# Recognition of an antibiotic biosynthesis monooxygenase by a nanobody

The target is an antibiotic biosynthesis monooxygenase from an Anaerolineales bacterium, possibly a single domain of the protein. Its site spans helices, a loop and a strand, and presents aromatic, polar and charged side chains.

Target sequence: MYGTIAKVTAQPDKIEALRALAARLELAPGQIARYVYRMDANPQEYMLVAVFENRAAYQANATSPAQHKRFMELRSLLTADPEWHDGDIVDSQVQ

The binder is a 124-residue nanobody with three recognition loops, CDR1, CDR2 and CDR3.

Starting sequence: QVQLVESGGGLVQPGGSLRLSCAASGFTFSDYVMGWFRQDPGKEREFVAALRRDGSTTAYADSVKGRFTISRDNAKNTLYLQMNNPKPEDTAVYYCARGPAYRPYRSREYYNYWGQGTQVTVSS

Predicted starting complex, target first:
């Protein structure tokens, strides 16, 4: 499995719009899971976690026109570009 | 149609300077990460530098850090590579490439549109 952990900061007046966007987005082809953390230390700060089957699925989504459109909508709600942290998922346990 | 046209290549002396340009058309230039790659004959294209949409954040290959500078002019739809203190190992065909919106990826698999390239030769 492969994915990213991305830090994003919502514009103060866009928090509800960010939550609404997250709630209506479906998983992309090859995406297994998505987790959206609202950070305790700063309620405008969110960690977005995306889990894909493998690196190839992640790359295919990253280069897709559909993902470009989704990102531009997300970006319009943020104060800055996300801080992306891509990597292999080397261990996982799910009940 | 997406078009990327490199120019400014040629012969340069070690320790000199050269500036490459890439004219972009057929898309909203300011919406995309842009990068420079280079290729020796018989080898795969290797990453040189990439630049975020707003020009604020850059990524460089270790071999060019401190010598090359990537920049963009979104009003002119143009990407630049300033090559200072070039070395013989910098001799290659240099390609302009368009990446996605989000970040300056180092891997060529994230770049799906390419120019035809411009030759840079650093005399030994």

Every structure and binding outcome described here comes from computation rather than experiment. Each design is made from the running best, initially the starting sequence, and compared with it.

## 1. Binder position 53

According to the prediction, valine in place of Arg53 makes the binder far worse at holding the target. This CDR2 arginine forms a salt bridge with target Asp81, despite lying near the like charge of target Arg75. Valine cannot form that bridge, a plausible cause, although the variant cannot be placed reliably on the target. The substitution is dropped.

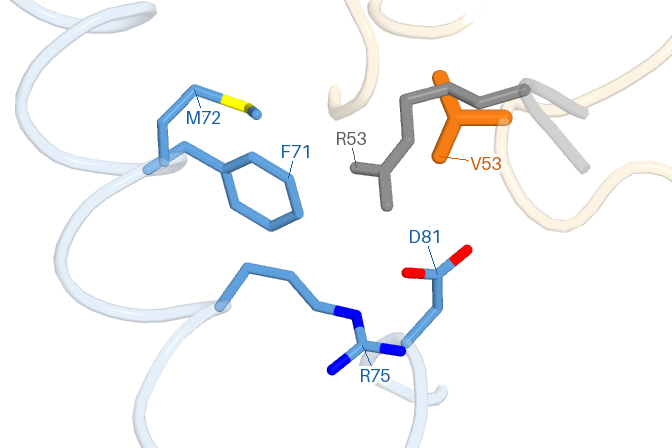
Valine (orange) in place of Arg53 (gray), overlaid on the earlier design's pose, with target Phe71, Met72, Arg75 and Asp81 (blue). Dashes in these pictures mark polar contacts in a single prediction; the description keeps to bonds found in a majority of the models.

## 2. Binder position 103

The model estimates that tyrosine in place of Arg103 leaves binding about the same. In CDR3, the arginine rests against target Trp84 and pairs with target Asp86. Tyrosine keeps the Trp84 contact but loses the salt bridge, while binder Tyr105 gains packing and a hydrogen bond with Asp86, perhaps in compensation. The starting design remains the running best.

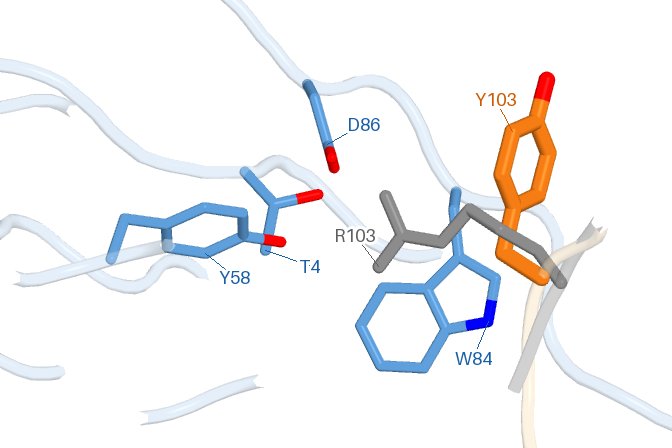
Tyrosine in place of Arg103, with target Tyr58, Trp84 and Asp86.

## 3. Binder position 52

With serine in place of Arg52, predicted affinity improves over the running best. The CDR2 arginine's salt bridge to target Asp81 disappears, and serine makes no lasting contact, but binder Asp31 now meets target Met72. Removing one of two adjacent arginines may let the loops settle more comfortably. Ser52 is carried forward.

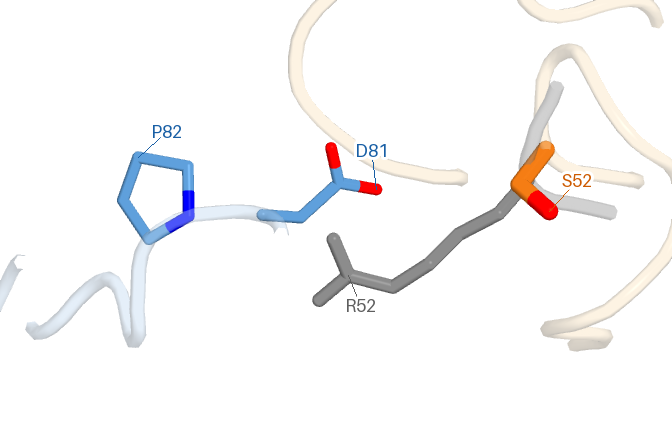
Serine in place of Arg52, with target Asp81 and Pro82.

## 4. Binder positions 53 and 103

For glycine in place of Arg53 and histidine in place of Arg103, the computed call is greatly weakened binding. Glycine loses the bridge to target Asp81. Histidine stays against target Trp84 and trades the salt bridge with target Asp86 for packing and a hydrogen bond. Binder Ser52 gains a hydrogen bond to Asp81, and binder Asp54 pairs with target Arg75 but nears Asp81's negative charge. Neither substitution is isolated, and neither is kept.

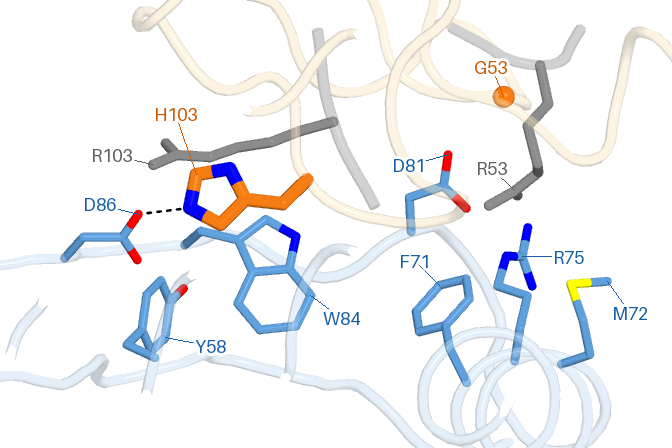
Glycine in place of Arg53 and histidine in place of Arg103, with target Arg75, Asp81, Trp84 and Asp86.

## 5. Binder position 102

Put simply, glycine in place of Tyr102 is expected to make the binder stick less tightly. This CDR3 tyrosine lies against target Ala62, Gln67, Phe71 and Trp84 and hydrogen-bonds to the Ala62 backbone. Glycine offers only a backbone hydrogen bond to Trp84, and a new contact between binder Arg53 and target Met72 apparently cannot replace the ring. Tyr102 stays.

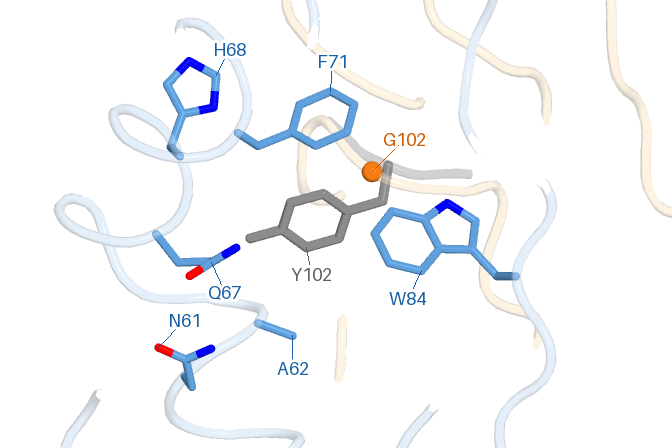
Glycine in place of Tyr102, with target Ala62, Gln67, Phe71 and Trp84.

## 6. Binder position 31

The modelled verdict on glutamate in place of Asp31 is improved binding. This CDR1 residue keeps its contact with target Met72 and adds a hydrogen bond to target His68. The charge is unchanged, so the extra methylene probably supplies the reach that the carboxylate needs. Glu31 joins Ser52 in the running best.

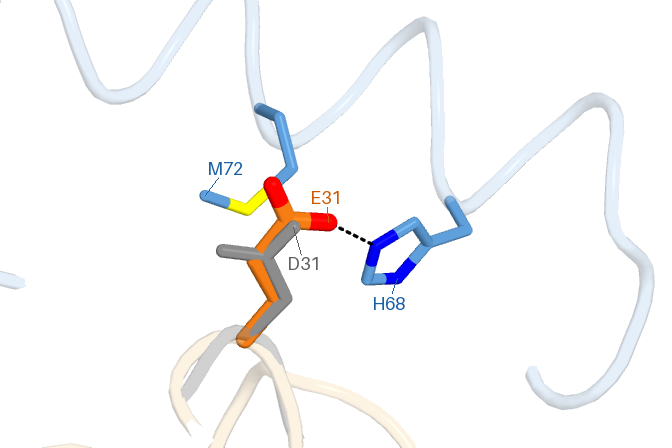
Glutamate in place of Asp31, with target His68 and Met72.

## 7. Binder positions 107 and 112

According to the prediction, glutamate in place of Ser107 and isoleucine in place of Asn112 make the binder better at holding the target. Both lie in CDR3. Position 107 has no persistent target contact before or after. Asn112 touches target Thr63 and hydrogen-bonds to its backbone, whereas isoleucine keeps only the packing. A nonpolar side chain may suit threonine's methyl group, but neither substitution can be credited alone. Both are carried forward.

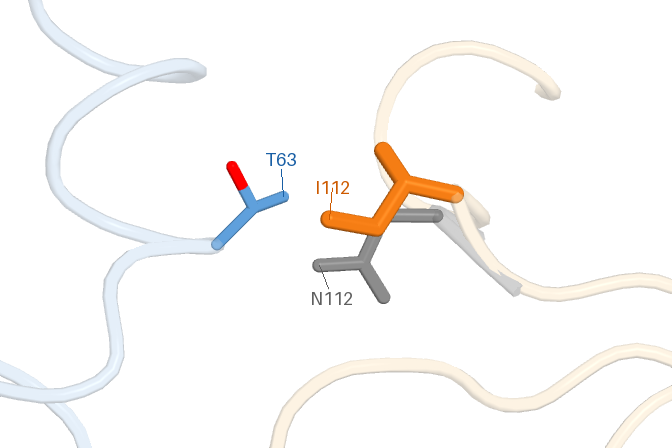
Isoleucine in place of Asn112, with target Thr63.

## 8. Binder position 58

The model estimates that alanine in place of Thr58 does not appreciably change binding. Neither side chain engages the target steadily from this CDR2 position, which probably explains the indifference. The running best keeps threonine.

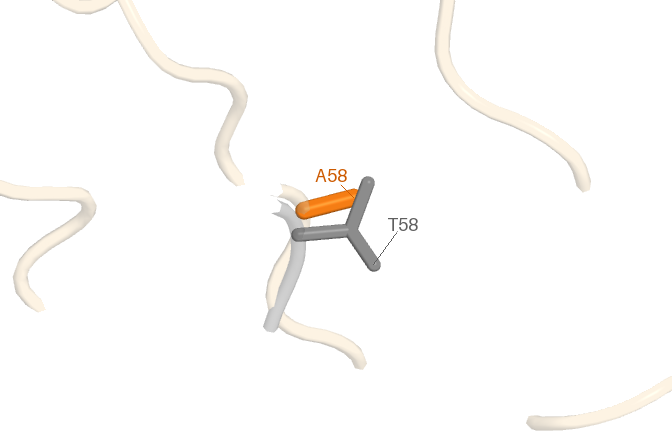
Alanine in place of Thr58, with no target residue near enough to draw.

## 9. Binder positions 53 and 102

With tryptophan in place of Arg53 and glycine in place of Tyr102, predicted affinity declines sharply from the running best. Tryptophan only grazes target Asp81, arginine's former charge partner. Glycine loses tyrosine's hydrogen bonds and merely brushes target Phe71, Asp81 and Trp84. CDR2 and CDR3 seem to lose their footing together, and the design is set aside.

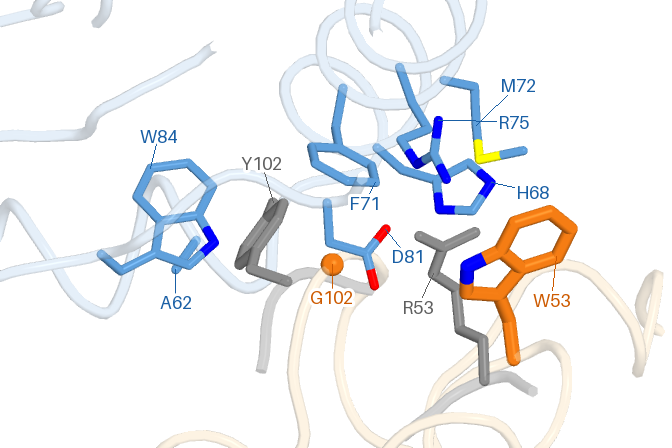
Tryptophan in place of Arg53 and glycine in place of Tyr102, with target Ala62, Phe71, Asp81 and Trp84.

## 10. Binder position 53

For tryptophan in place of Arg53 alone, the computed call is weakened binding. The indole lies against target Arg75 and hydrogen-bonds to target Asp81, but these neutral contacts appear to be worth less than the salt bridge. Binder Asp54 also approaches Asp81's like charge, and binder Tyr102 exchanges its hydrogen bond to target Ala62 for one to target Gln67. Arg53 is retained.

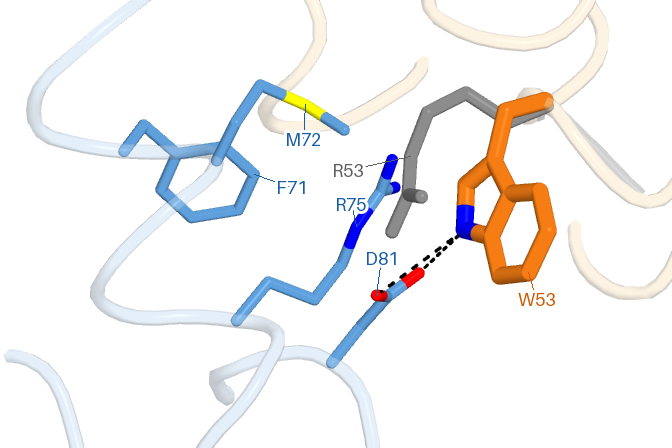
Tryptophan in place of Arg53, with target Phe71, Met72, Arg75 and Asp81.

## 11. Binder positions 53 and 103

Tryptophan in place of Arg53 together with histidine in place of Arg103 is expected to make the binder stick less tightly. Tryptophan again meets target Arg75 and Asp81, and histidine touches target Trp84, but neither preserves its predecessor's salt bridge. Binder Tyr102 loses its hydrogen bond to target Ala62. New hydrogen bonds, from the binder's Ala101 backbone to Arg75 and its Tyr105 to target Asp86, seem insufficient. The running best stands.

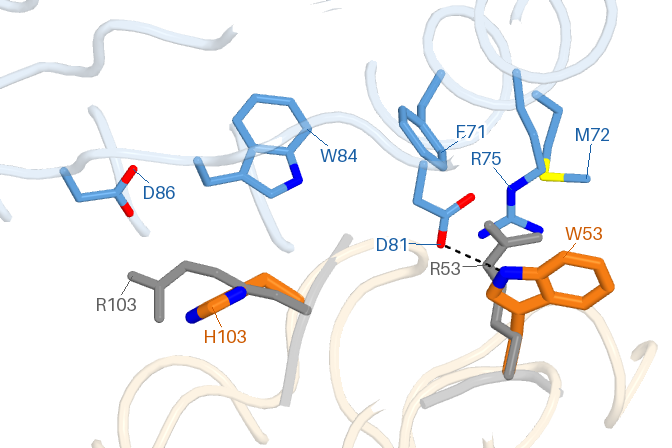
Tryptophan in place of Arg53 and histidine in place of Arg103, with target Arg75, Asp81, Trp84 and Asp86.

## 12. Binder positions 101 and 103

The modelled verdict on serine in place of Ala101 and tyrosine in place of Arg103 is much worse binding. The original CDR3 pair contacts target Phe71, Trp84 and Asp86; the variant's placement is too uncertain to assign contacts. Because Tyr103 is tolerated in an earlier background, suspicion falls on a polar serine beside Phe71, though the combination could be responsible. Both are dropped.

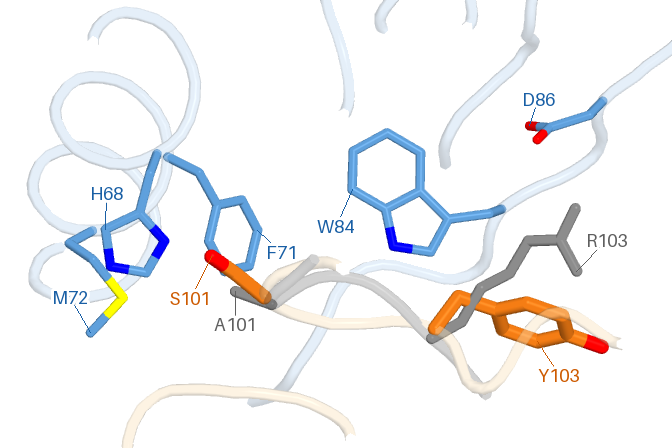
Serine in place of Ala101 and tyrosine in place of Arg103, overlaid on the earlier design's pose, with target Phe71, Trp84 and Asp86.

## 13. Binder position 102

According to the prediction, glycine in place of Tyr102 makes the current running best worse at holding the target. The backbone hydrogen bond to target Trp84 survives, but the packing against target Ala62, Phe71 and Trp84 and the hydrogen bond to Ala62 vanish. As in design 5, the side chain appears to matter, and tyrosine stays.

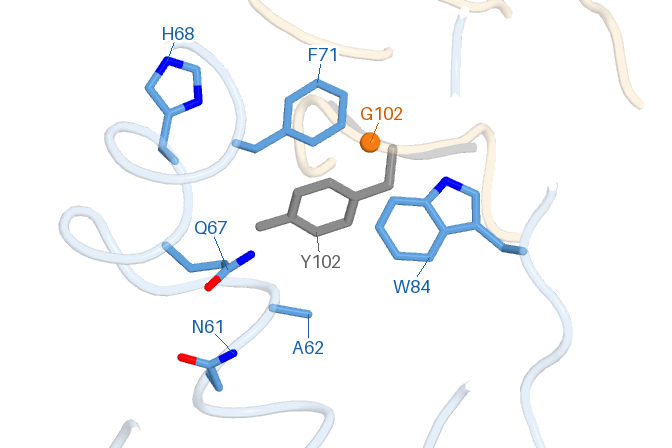
Glycine in place of Tyr102, with target Ala62, Phe71 and Trp84.

## 14. Binder positions 53 and 112

The model estimates that serine in place of Arg53 and asparagine in place of Ile112 greatly diminish binding. Serine makes no stable contact, while asparagine recovers its hydrogen bond to the backbone of target Thr63. Losing the bridge to target Asp81 probably contributes, but partly reversing design 7 may also carry a cost. Neither is adopted.

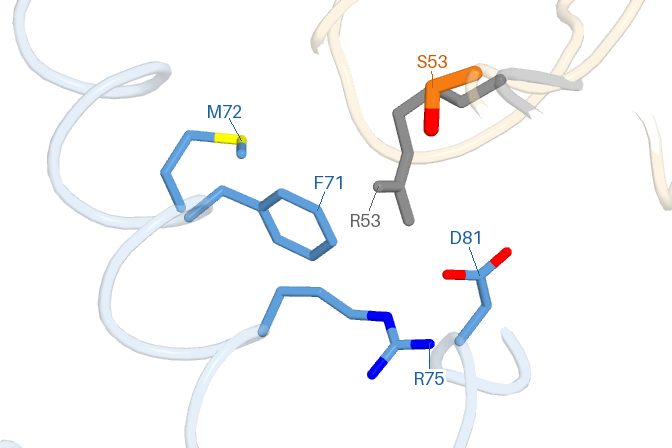
Serine in place of Arg53, with target Phe71, Met72, Arg75 and Asp81.

## 15. Binder position 105

With phenylalanine in place of Tyr105, predicted affinity hardly departs from the running best. Either CDR3 ring only skims target Asp86, so the hydroxyl seems dispensable here. Binder Glu107 gains a salt bridge with target Arg55, and binder Tyr102 shifts a hydrogen bond from target Ala62 to target Gln67, without evident net benefit. Tyr105 remains.

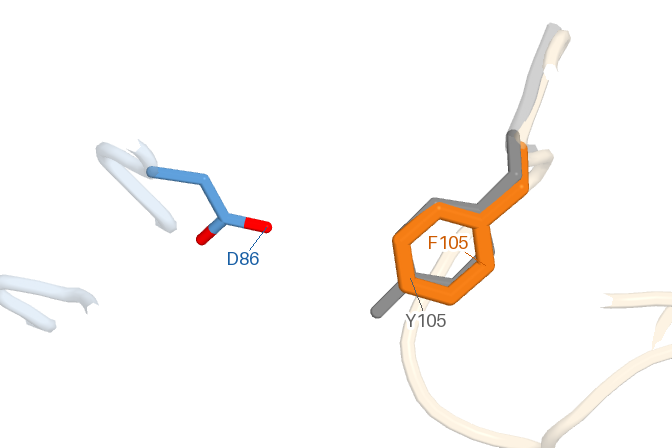
Phenylalanine in place of Tyr105, with target Asp86.

## 16. Binder position 53

For isoleucine in place of Arg53, the computed call is weakened binding. Isoleucine avoids the like charge of target Arg75 but forfeits the bridge to target Asp81 and finds no steady partner. A new salt bridge between binder Glu107 and target Arg55 apparently falls short of compensating. The running best is unchanged.

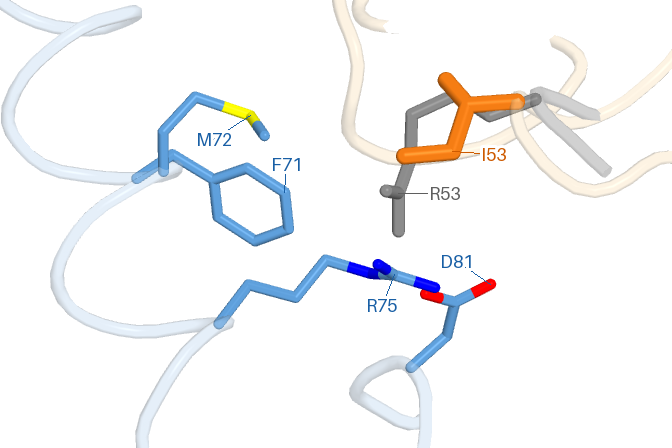
Isoleucine in place of Arg53, with target Phe71, Met72, Arg75 and Asp81.

## 17. Binder position 32

Put simply, glycine in place of Tyr32 is expected to make the binder stick far less tightly. The CDR1 tyrosine both leans on and hydrogen-bonds to target His68; glycine does neither. Binder Tyr102 also loses its backbone hydrogen bond to target Trp84, suggesting that Tyr32 helps position CDR3. The substitution is discarded.

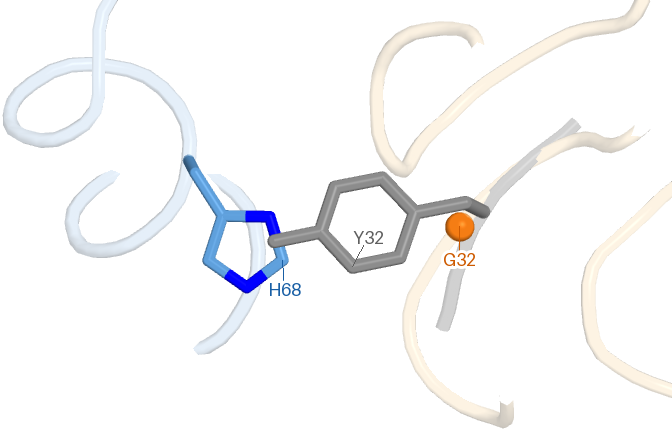
Glycine in place of Tyr32, with target His68.

## 18. Binder position 101

The modelled verdict on phenylalanine in place of Ala101 is much worse binding. Alanine touches target Phe71, and the larger ring also reaches target Gln67 and His68. However, hydrogen bonds from binder Tyr32 to His68 and binder Tyr102 to target Ala62 are lost, while others form from Tyr102 to Gln67 and binder Tyr105 to target Asp86. The bulk probably displaces well-seated neighbours, and Ala101 stays.

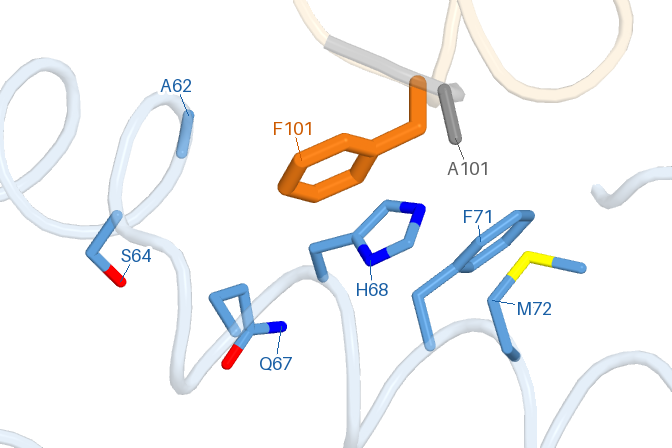
Phenylalanine in place of Ala101, with target Ala62, Gln67, His68 and Phe71.

## What the target asks of a binder

The overall best is design 7, which carries Glu31, Ser52, Glu107 and Ile112. It is predicted to bind far better than the start, with a confidently modelled interface.

Final sequence: QVQLVESGGGLVQPGGSLRLSCAASGFTFSEYVMGWFRQDPGKEREFVAALSRDGSTTAYADSVKGRFTISRDNAKNTLYLQMNNPKPEDTAVYYCARGPAYRPYREREYYIYWGQGTQVTVSS

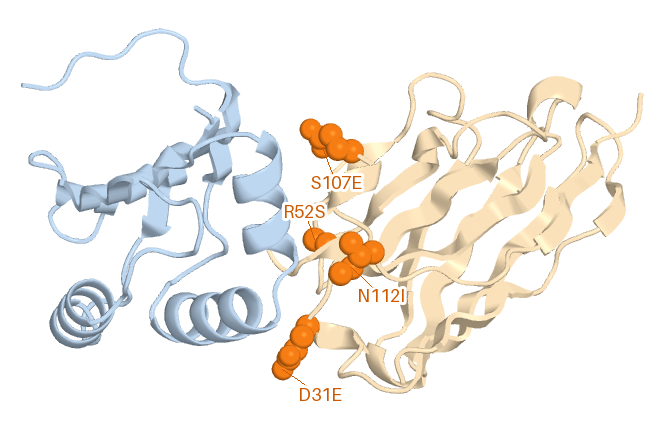
The final complex, with the target in pale blue, the binder in pale orange and side chains that differ from the start as orange spheres.

The predictions favor a CDR3 with small, nonpolar Ala101 against target Phe71 and aromatic Tyr102 across target Ala62, Phe71 and Trp84. Binder Pro100, Tyr110 and Ile112 extend the packing over target Gln59, Ala62 and Thr63. Position 103 covers Trp84 with arginine, although tyrosine does about as well in the starting background.

In CDR1, they favor Tyr32 and the longer acid Glu31, both hydrogen-bonded to target His68. In CDR2, they favor Arg53 opposite target Asp81, with serine rather than another arginine at position 52.

The changes to avoid, by these predictions, are uncharged replacements for Arg53, glycine at position 32 or 102, and a bulky ring at position 101. Added contacts seem to help little when they come at the expense of these established ones.